Side-chain swaps in a minibinder for carboxy-S-adenosyl-L-methionine synthase

The target is bacterial carboxy-S-adenosyl-L-methionine synthase: MKPPPTSPKDTIFQQPTRAEDFEFNDRVVEVFDDMLDRSIPFYKEVVVSTARLLTTHLDYDDTIVDLGCATGSTLLELARLLPDRGLRFIGIDNSAPMLHKARLKAELYSKQDSIRFELADITATPHLAVGAFLLHYTLQFIRPIRREQFIRSLYDGLRPGGVLILSEKIILHDKRLNREYIDIYYQFKKSRGYSELEIAKKREALENVLIPFSIEENTALLRQAGFTAVAPFFQWFNFASLIAVKPE

The starting binder, which serves as the first reference, is: MKTEEEIQEEIVELLEKALVNGDEEAYDEILEILKSAGFDEKEAIIILFRAFFELIDKIDDKKQREEVFDKFVELIEAIMEEISEYQREQ

This is the structural model for those sequences.
């Protein structure tokens, strides 16, 4: 058991009304998690599968870094699923409001000693000897031209034998299958009786849309960075999760 | 186009207009910003909640926070439906 972190003094001197703030914030975060879960097929199953993969790839006392951690729900679940192995969890996000909620939730679930949250740009944060990086639906926020250098920096930050877990919405280059996958995903979300609204006539929005990579493009991206063992461990139509292992 | 930070700042102001001041035009402006940025539902949820957390932390009255939150849930669900439809058509 590591000694308590030298975390902010604020948590020590919180007032009694702080508990009421935790209850409201926890409810808000639960709605956030629910909306994400409704938008991401089998999100919880992917997190469980990630935990299973990590049990065979992590060393005792390893560090797991979640890049774009938002309110910390993935790390909280992983901390629950991976019993005391001395693991350290670090969540990085560039949103102070998100991290504020993440810290409150970690305190609520008594995980503040094993999970730390850092306010930073995930593309500019140096890393050293990390056991695992998690990119759960984050890479889409990085322009395609910058992705190669970003992934290479993560590869360099991993210890030998460390892993990168990548979950993303993906495309298929076959236009017919790609449309079919998108339609299936739409039906998956159609629990609220989406109306048949008039099609927006704004074709210009297409010029500003960031296009997801295919599984093949994501795999190539990982291999170009130096990962030699790369495999999907989950795919549901236009969503995929991959593990990439840095050589020993 | 605008940086993610610039987008978030605009959305915070528009959420205040929509949720606190009842400005119906603010909803359409939020939706247009999200569509122009090319965000899917996940990205929209993240950006909207980032902005909502910033707004709600400025509200001290617990009853008002509950009312604003209820309105936010209605707004974000409507936006998710519109974004989902828009993305399907792309």
């Amino acid at each position: 058991m590591k000694p308590p972190p030298t975390s902010p003094k604020d948590t020590i001197f919180q007032q009694p009304t702080r508990a009421e703030d935790f209850e409201f914030n926890d409810r808000v975060v639960e709605v956030f998690d629910d909306m994400l879960d409704r938008s991401i097929p089998f999100y919880k199953e992917v997190v469980v599968s990630t935990a299973r993969l990590l049990t065979t790839h992590l060393d005792y006392d390893d560090t797991i870094v979640d890049l774009g951690c938002a309110t910390g729900s993935t790390l909280l679940e992983l901390a629950r699923l991976l019993p005391d192995r001395g693991l350290r969890f670090i969540g990085i996000d560039n949103s102070a409001p998100m991290l504020h909620k993440a810290r409150l939730k970690a305190e609520l679930y008594s995980k503040q000693d094993s999970i730390r949250f850092e306010l930073a740009d995930i593309t500019a944060t140096p890393h050293l000897a990390v056991g695992a990086f998690l990119l759960h639906y984050t890479l889409q926020f990085i322009r395609p031209i910058r992705r190669e250098q970003f992934i290479r920096s993560l590869y360099d930050g991993l210890r030998p034998g460390g892993v990168l877990i990548l979950s993303e919405k993906i495309i298929l280059h076959d236009k017919r299958l790609n449309r079919e996958y998108i339609d299936i995903y739409y039906q998956f979300k159609k629990s609220r009786g989406y109306s048949e609204l008039e099609i927006a006539k704004k074709r210009e929005a297409l010029e500003n849309v960031l296009i997801p990579f295919s599984i093949e493009e994501n795999t190539a991206l990982l291999r170009q960075a130096g990962f030699t063992a790369v495999a999907p461990f989950f795919q549901w139509f236009n969503f995929a999760s991959l593990i990439a292992v840095k050589p020993e | 186009m605008k940086t993610e930070e610039e987008i978030q700042e605009e959305i915070v102001e528009l959420l205040e207009k929509a949720l606190v001041n009842g400005d119906e035009e603010a909803y359409d402006e939020i939706l247009e910003i999200l569509k122009s940025a090319g965000f899917d539902e996940k990205e929209a949820i993240i950006i909207l909640f980032r902005a909502f957390f910033e707004l709600i932390d400025k509200i001290d009255d617990k009853k008002q926070r509950e009312e604003v939150f209820d309105k936010f849930v209605e707004l974000i669900e409507a936006i998710m439906e519109e974004i989902s439809e828009y993305q399907r058509e792309q």

All structures and effects on binding described here are computed, and none has been tested by experiment.

The first candidate carries M1S/E41D. Binder Met1 makes no lasting target contact, while Glu41, in helix 3, forms salt bridges with target Lys169 and Lys189. The pair is predicted to strengthen binding greatly and becomes the reference. Asp41 keeps only the Lys189 bridge, and binder Ser84 now rests against target Tyr186. Since Ser1 also stays clear of the target, a better fit of the shorter acid is the likelier explanation, though the swaps are not separated.

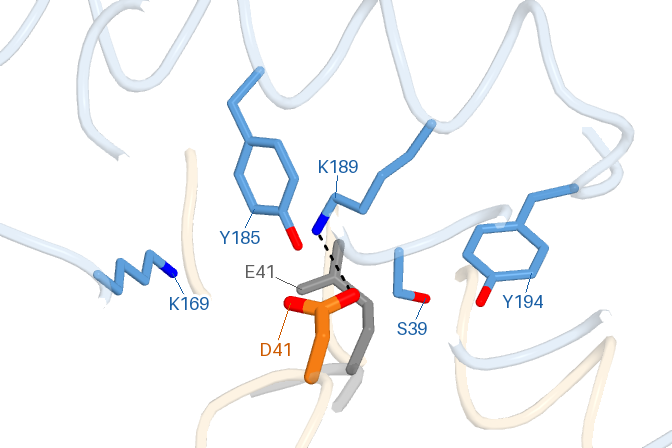
E41D near target Lys169, Tyr185 and Lys189, with the old side chain in gray, the new one in orange and target residues in blue. In every panel, a dashed line is a polar contact in that particular model; the text goes by what most predictions agree on, which may be fewer bonds.

Next comes D57E/Q87E. Binder Asp57 pairs with target Lys101, and Gln87 hydrogen-bonds to target Lys189. The modelled interaction gets weaker, so the reference stays. Glu57 lies against target Pro97 instead, Glu87 turns to target Lys169, and binder Lys62 loses its bridge to target Glu20. One new charge pair apparently cannot replace the links given up.

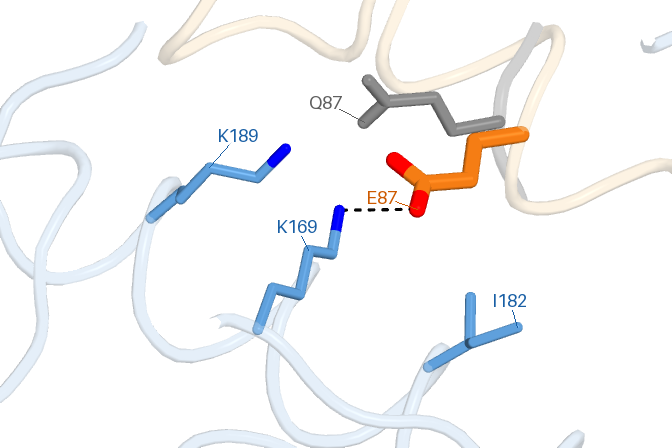
Q87E with target Lys169, Ile182 and Lys189.

M80V/E82M/R88F changes three residues in binder helix 4. Met80 touches target Tyr194, Glu82 grazes target Ile199 and Arg203, and Arg88 lies on target Tyr186, close to the like charge of Arg179. The swaps are predicted to impair binding and are dropped. Val80 adds contact with target Met35, Met82 only brushes Ile199, and Phe88 meets target Asp183 and Tyr186. Despite removing a repulsion, the candidate may suffer from placing nonpolar groups among charged ones.

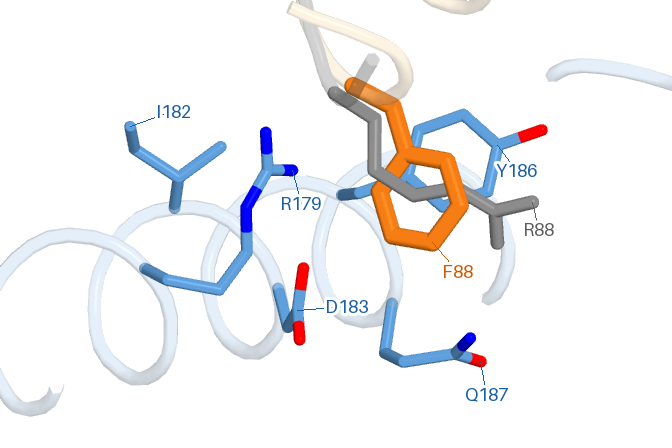
R88F with target Arg179, Asp183 and Tyr186.

In E54R/D57E/S84L, binder Glu54 starts at the edge of target Pro97, Asp57 is bridged to target Lys101, and Ser84 touches target Tyr186 while hydrogen-bonding to Lys189. This candidate is predicted to destabilize the complex severely and is discarded. No reliable binding arrangement emerges, so there are no new contacts to interpret. Leucine cannot make the serine's hydrogen bond, but any of the swaps could contribute.

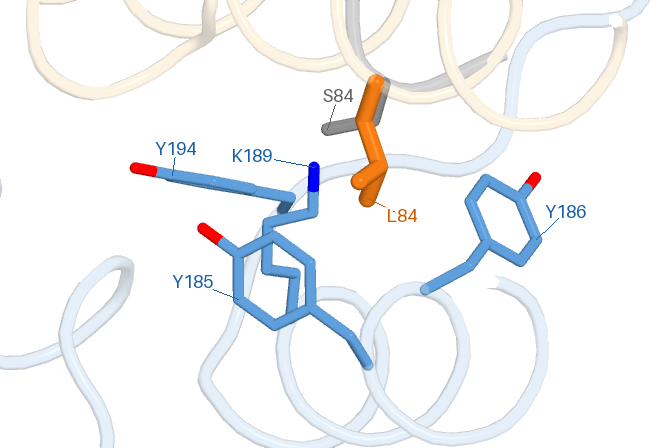
S84L, laid onto the earlier design's pose, with target Tyr185, Tyr186 and Lys189.

The K35D/F49Y candidate alters binder Lys35, which sits against the similarly charged target Arg203, and Phe49, which nestles among target Val31, Phe32 and Met35. The modelled interface deteriorates, and neither swap is kept. Asp35 touches Arg203 without forming a salt bridge, while Tyr49 retains only Phe32. A hydroxyl is plausibly unwelcome in this hydrophobic patch, where it is hard to satisfy with hydrogen bonds.

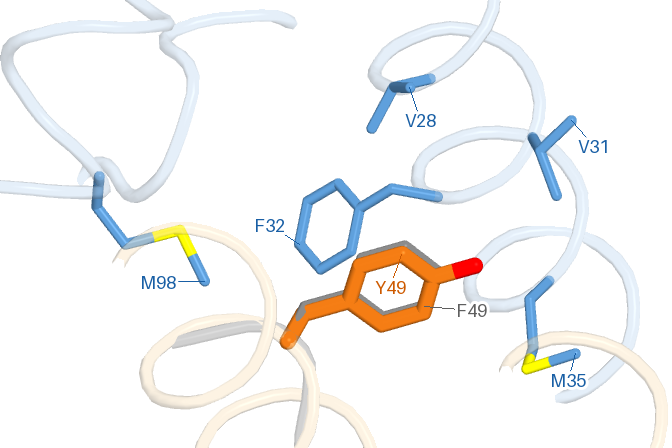
F49Y with target Val31, Phe32 and Met35.

R65E/E82P replaces binder Arg65, which bridges to target Asp21 and touches Pro16 and Phe24, and Glu82, which skims target Ile199 and Arg203. The pair is predicted to weaken binding sharply and is set aside. The model finds no dependable placement for the binder. Glu65 would bring negative charge toward Asp21, and proline could disrupt helix 4, but both explanations are conjecture.

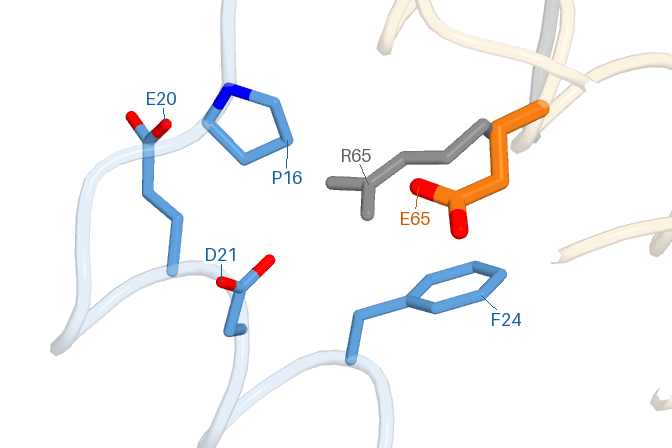
R65E, laid onto the earlier design's pose, with target Glu20, Asp21 and Phe24.

Another candidate combines E4F/K35I/E43Q. Binder Glu4 grazes target Phe141, Glu43 lies against that same ring, and Lys35 faces target Arg203. The modelled interface improves greatly, making this the reference. Phe4 settles on Phe141, and Gln43 touches both Phe141 and target Gln140, hydrogen-bonding to the latter's backbone. Ile35 keeps the Arg203 contact without repulsion. Binder Glu32 gains a bridge to Arg203, and Glu5 a hydrogen bond to target Asn94. Uncharged neighbors probably suit Phe141 better, although the gain belongs to the three swaps together.

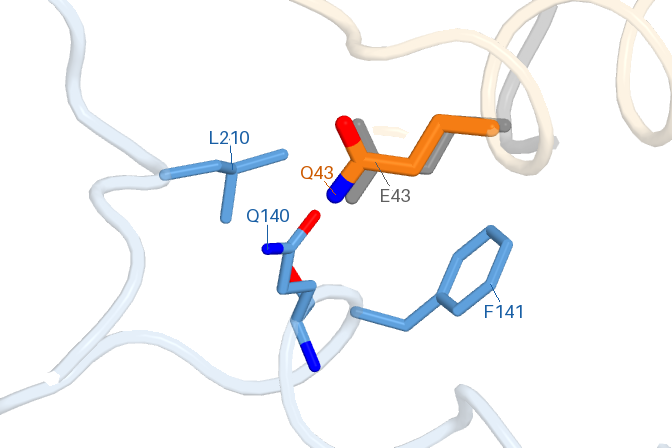
E43Q with target Gln140, Phe141 and Leu210.

With I35L/D57E/S84L, the contacts at stake are binder Ile35 on target Arg203, Asp57 with target Lys101, and Ser84 with target Tyr186 and Lys189. The combination is predicted to impair binding and is not adopted. Leu35 only skims target Arg203 and Leu206, and Glu57 again shifts to Pro97. Leu84 touches target Tyr185, Tyr186 and Lys189 but makes no hydrogen bond, and binder Asp41 and Lys42 lose contacts. The larger residue may crowd this polar cluster.

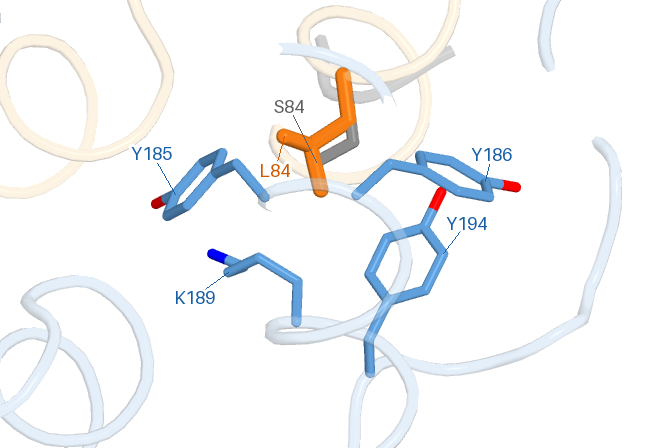
S84L with target Tyr185, Tyr186 and Lys189.

F69L/M80A trims two binder side chains. Phe69 spans target Phe24, Arg27, Val28 and Val31, while Met80 reaches target Met35 and Tyr194. The modelled interaction gets weaker, leaving the reference in place. Leu69 holds only Phe24 and Val28, and Ala80 hardly reaches Tyr194. The smaller residues probably leave hydrophobic surface uncovered.

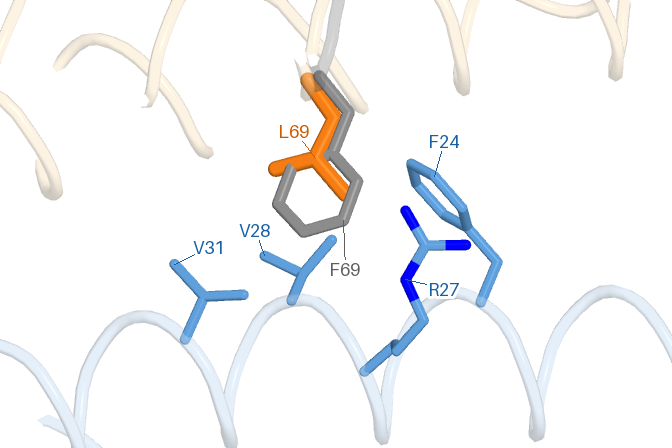
F69L with target Phe24, Arg27, Val28 and Val31.

The next swaps are K42I/D57E/K58R. Binder Lys42 touches target Leu36 and Tyr137 and hydrogen-bonds to the backbone of His136 and Tyr137. Asp57 pairs with target Lys101, and Lys58 has no regular partner. Predicted binding is essentially unchanged, so the reference is retained. Ile42 contacts target Ile40, Tyr137 and Phe239, perhaps making up for the hydrogen bonds with hydrophobic burial. Arg58 stays free, and Glu57 loses the bridge, which suggests that this link is dispensable.

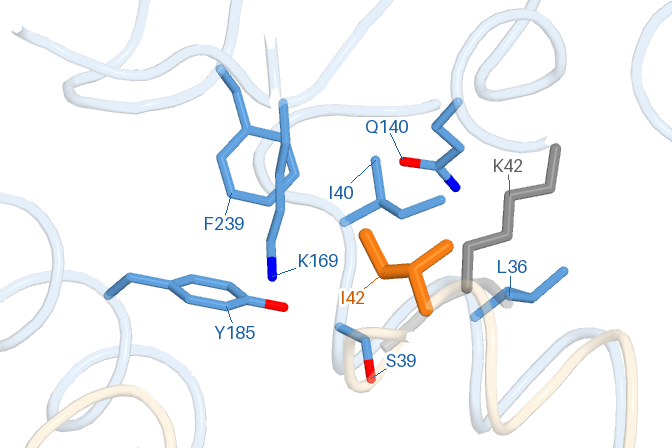
K42I with target Leu36, Ile40 and Phe239.

S1M/D60P changes two binder loop residues, neither in steady contact with the target. The modelled interaction stays about the same, and the swaps are not carried forward. Met1 just brushes target Arg143, and Pro60 touches nothing consistently. The bridges from binder Glu32 and Asp57 disappear at no apparent net cost. Restoring methionine with so little effect also hints that E41D drove the first gain.

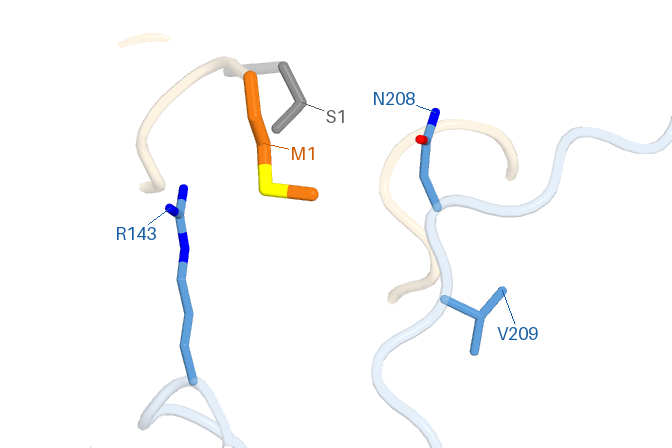
S1M with target Arg143, Asn208 and Val209.

In E16M/S36D/R65M, binder Glu16 begins without a target partner, Ser36 grazes target Leu206, and Arg65 contacts target Phe24 and bridges to Asp21. The modelled interface deteriorates badly, and the candidate is dropped. Met16 remains unengaged, Asp36 presses a charge against the nonpolar Leu206, and Met65 keeps only Phe24. The misplaced acid and the lost bridge could both matter. Like R65E, this removal of Arg65 accompanies a large predicted loss, but neither swap is tested alone.

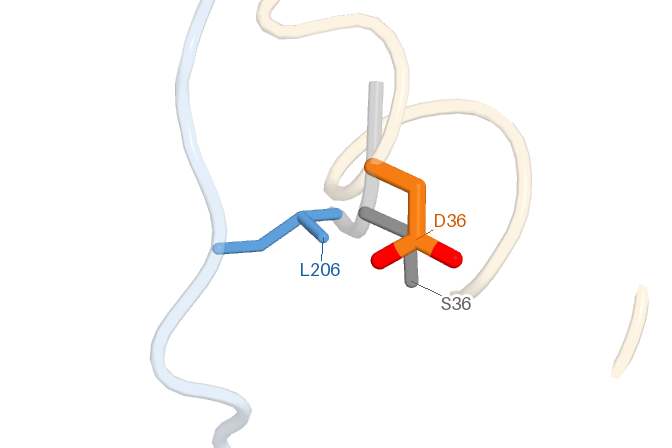
S36D with target Leu206.

K17R/D41R/E77N involves binder Lys17, which has no stable target contact, Asp41, which bonds to target Tyr185 and Lys189, and Glu77, which pairs with target Arg38. These swaps are predicted to destabilize the complex markedly and are rejected. Arg17 stays unengaged. Arg41 hydrogen-bonds to target Ser39 and Tyr194 but puts positive charge beside Lys189, and Asn77 merely brushes target Met35. Losing two salt bridges while adding a repulsion is the likely cause.

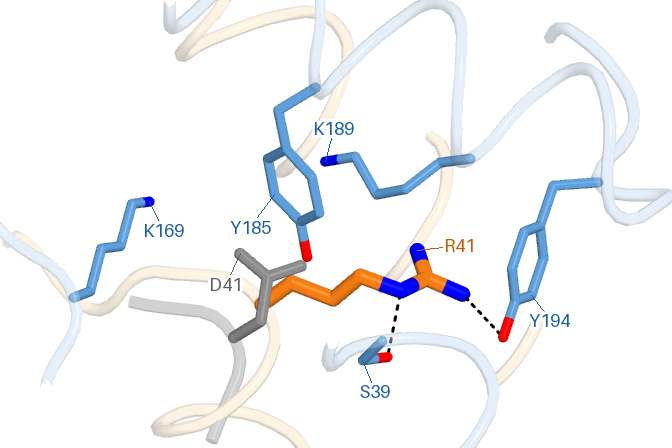
D41R with target Ser39, Lys189 and Tyr194.

I35L/I56E replaces binder Ile35, on target Arg203, and Ile56, on target Phe24. The modelled interaction gets stronger, and this candidate takes over as the reference. Leu35 only grazes target Arg203 and Leu206. Glu56 keeps the Phe24 contact and takes over the Lys101 bridge from binder Asp57, while binder Asp70 gains a bridge to target Arg27. Glutamate seems to suit this boundary, offering its carbon chain to the ring and its charge to the lysine. I35L also appears in an earlier predicted loss, so I56E is the likelier contributor, though it is not isolated.

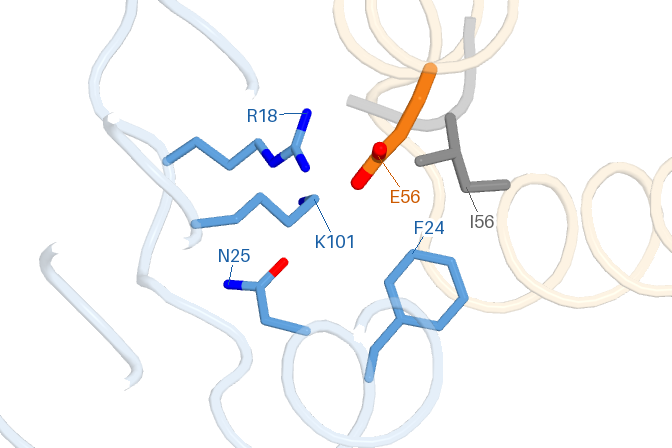
I56E with target Phe24 and Lys101.

Q43N/Y86W alters two binder residues that hydrogen-bond to the target backbone, Gln43 at Gln140 and Tyr86 at Leu206. It is predicted to weaken binding, and the reference holds. Asn43 touches target Phe141 and Leu210, and Trp86 touches target Arg203 and Ala205, but both hydrogen bonds vanish. New contacts between binder Ala37 and target Val209 apparently do not compensate. Asparagine may be too short, and tryptophan lacks tyrosine's hydroxyl.

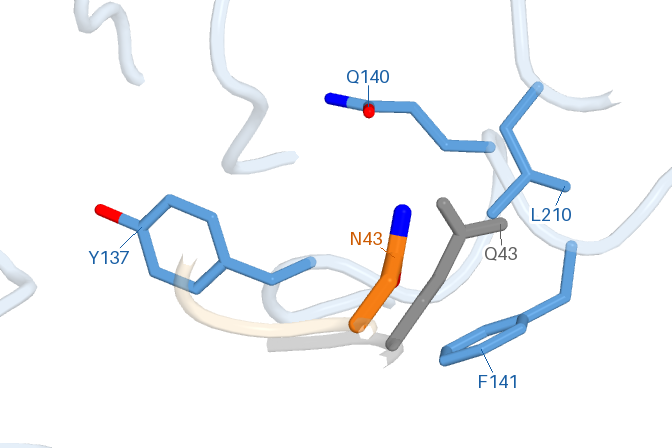
Q43N with target Gln140, Phe141 and Leu210.

The F4P/I46P/D57E candidate changes binder Phe4, on target Phe141, Ile46, among target Phe32, Met98 and Phe141, and Asp57, now only skirting target Arg18. The modelled interface deteriorates, so the swaps are left behind. Pro4 scarcely reaches Phe141, Pro46 retains only Phe32, and Glu57 brushes target Pro97. Phe141 thus loses cover from two sides, and proline, lacking a backbone NH, may also strain helix 3.

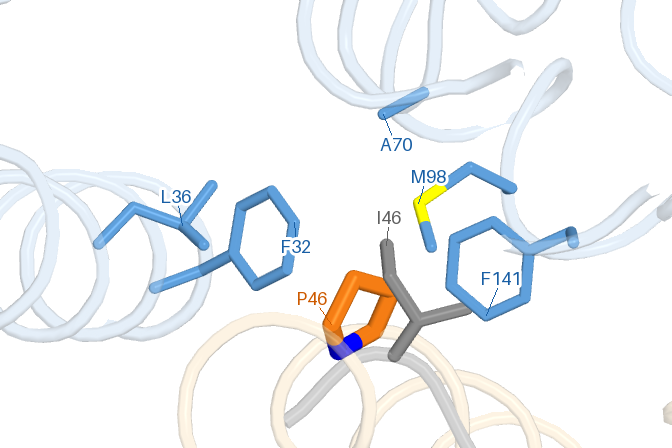
I46P with target Phe32, Met98 and Phe141.

D40K/Y86I replaces binder Asp40, a loop residue bridged to target Lys169, and Tyr86, with its hydrogen bond to the backbone of target Leu206. The pair is predicted to impair binding and is not kept. Lys40 only grazes target Asn208, leaving Lys169 to binder Asp41, and Ile86 rests on target Arg203 without the hydrogen bond. Both replacements of Tyr86 lose that bond and accompany predicted losses, suggesting a useful role for the hydroxyl.

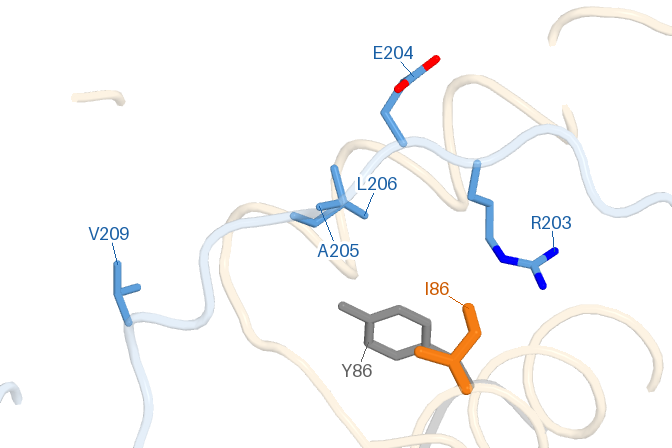
Y86I with target Arg203, Ala205 and Leu206.

The best design overall is the reference established by I35L/I56E. It differs from the start by M1S/E4F/K35L/E41D/E43Q/I56E and is predicted, with a confidently modelled interface, to bind much more strongly.

Its sequence is: SKTFEEIQEEIVELLEKALVNGDEEAYDEILEILLSAGFDDKQAIIILFRAFFELEDKIDDKKQREEVFDKFVELIEAIMEEISEYQREQ

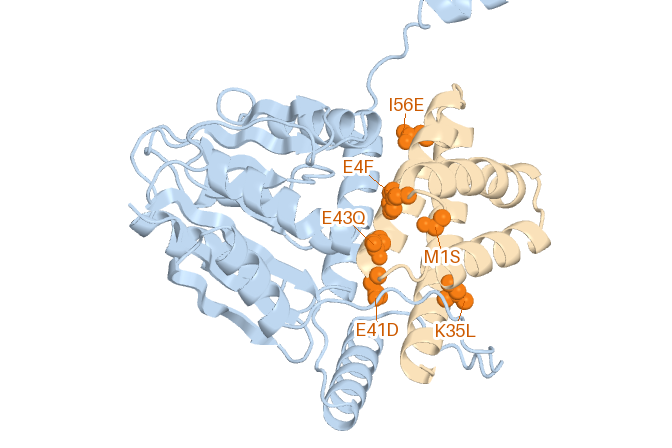
The final complex, with the target in pale blue, the binder in pale orange and side chains that differ from the start as orange spheres.

Against this target, the predictions favor a well-filled hydrophobic center. Binder Ile45, Ile46, Phe49, Phe53 and Phe69 cover the surface formed by target Phe24, Val28, Val31, Phe32, Met35 and Met98. Target Phe141 appears to prefer uncharged company, with an aromatic ring at binder position 4 and glutamine at 43.

Around that center, the models favor acids facing the target's basic residues: binder Asp40 at Lys169, Asp41 at Lys189, Glu56 at Lys101 and Glu77 at Arg38. Binder Arg50 pairs with target Asp93, and Arg65 seems worth keeping, although its Asp21 bridge is absent from the final model. Binder Ser84 and Gln87 supply hydrogen bonds to target Lys189, and Tyr86 supplies one to the backbone of target Leu206. Position 35 appears to suit an uncharged side chain, while 1, 42, 57, 58 and 60 seem more tolerant.

The predictions argue against shrinking the hydrophobic residues or adding a hydroxyl among them, putting proline within a helix, placing positive charge at 40 or 41, and trading the hydrogen bonds at 43, 84 or 86 for extra packing. Because every candidate combines swaps, these preferences remain inferences about individual positions.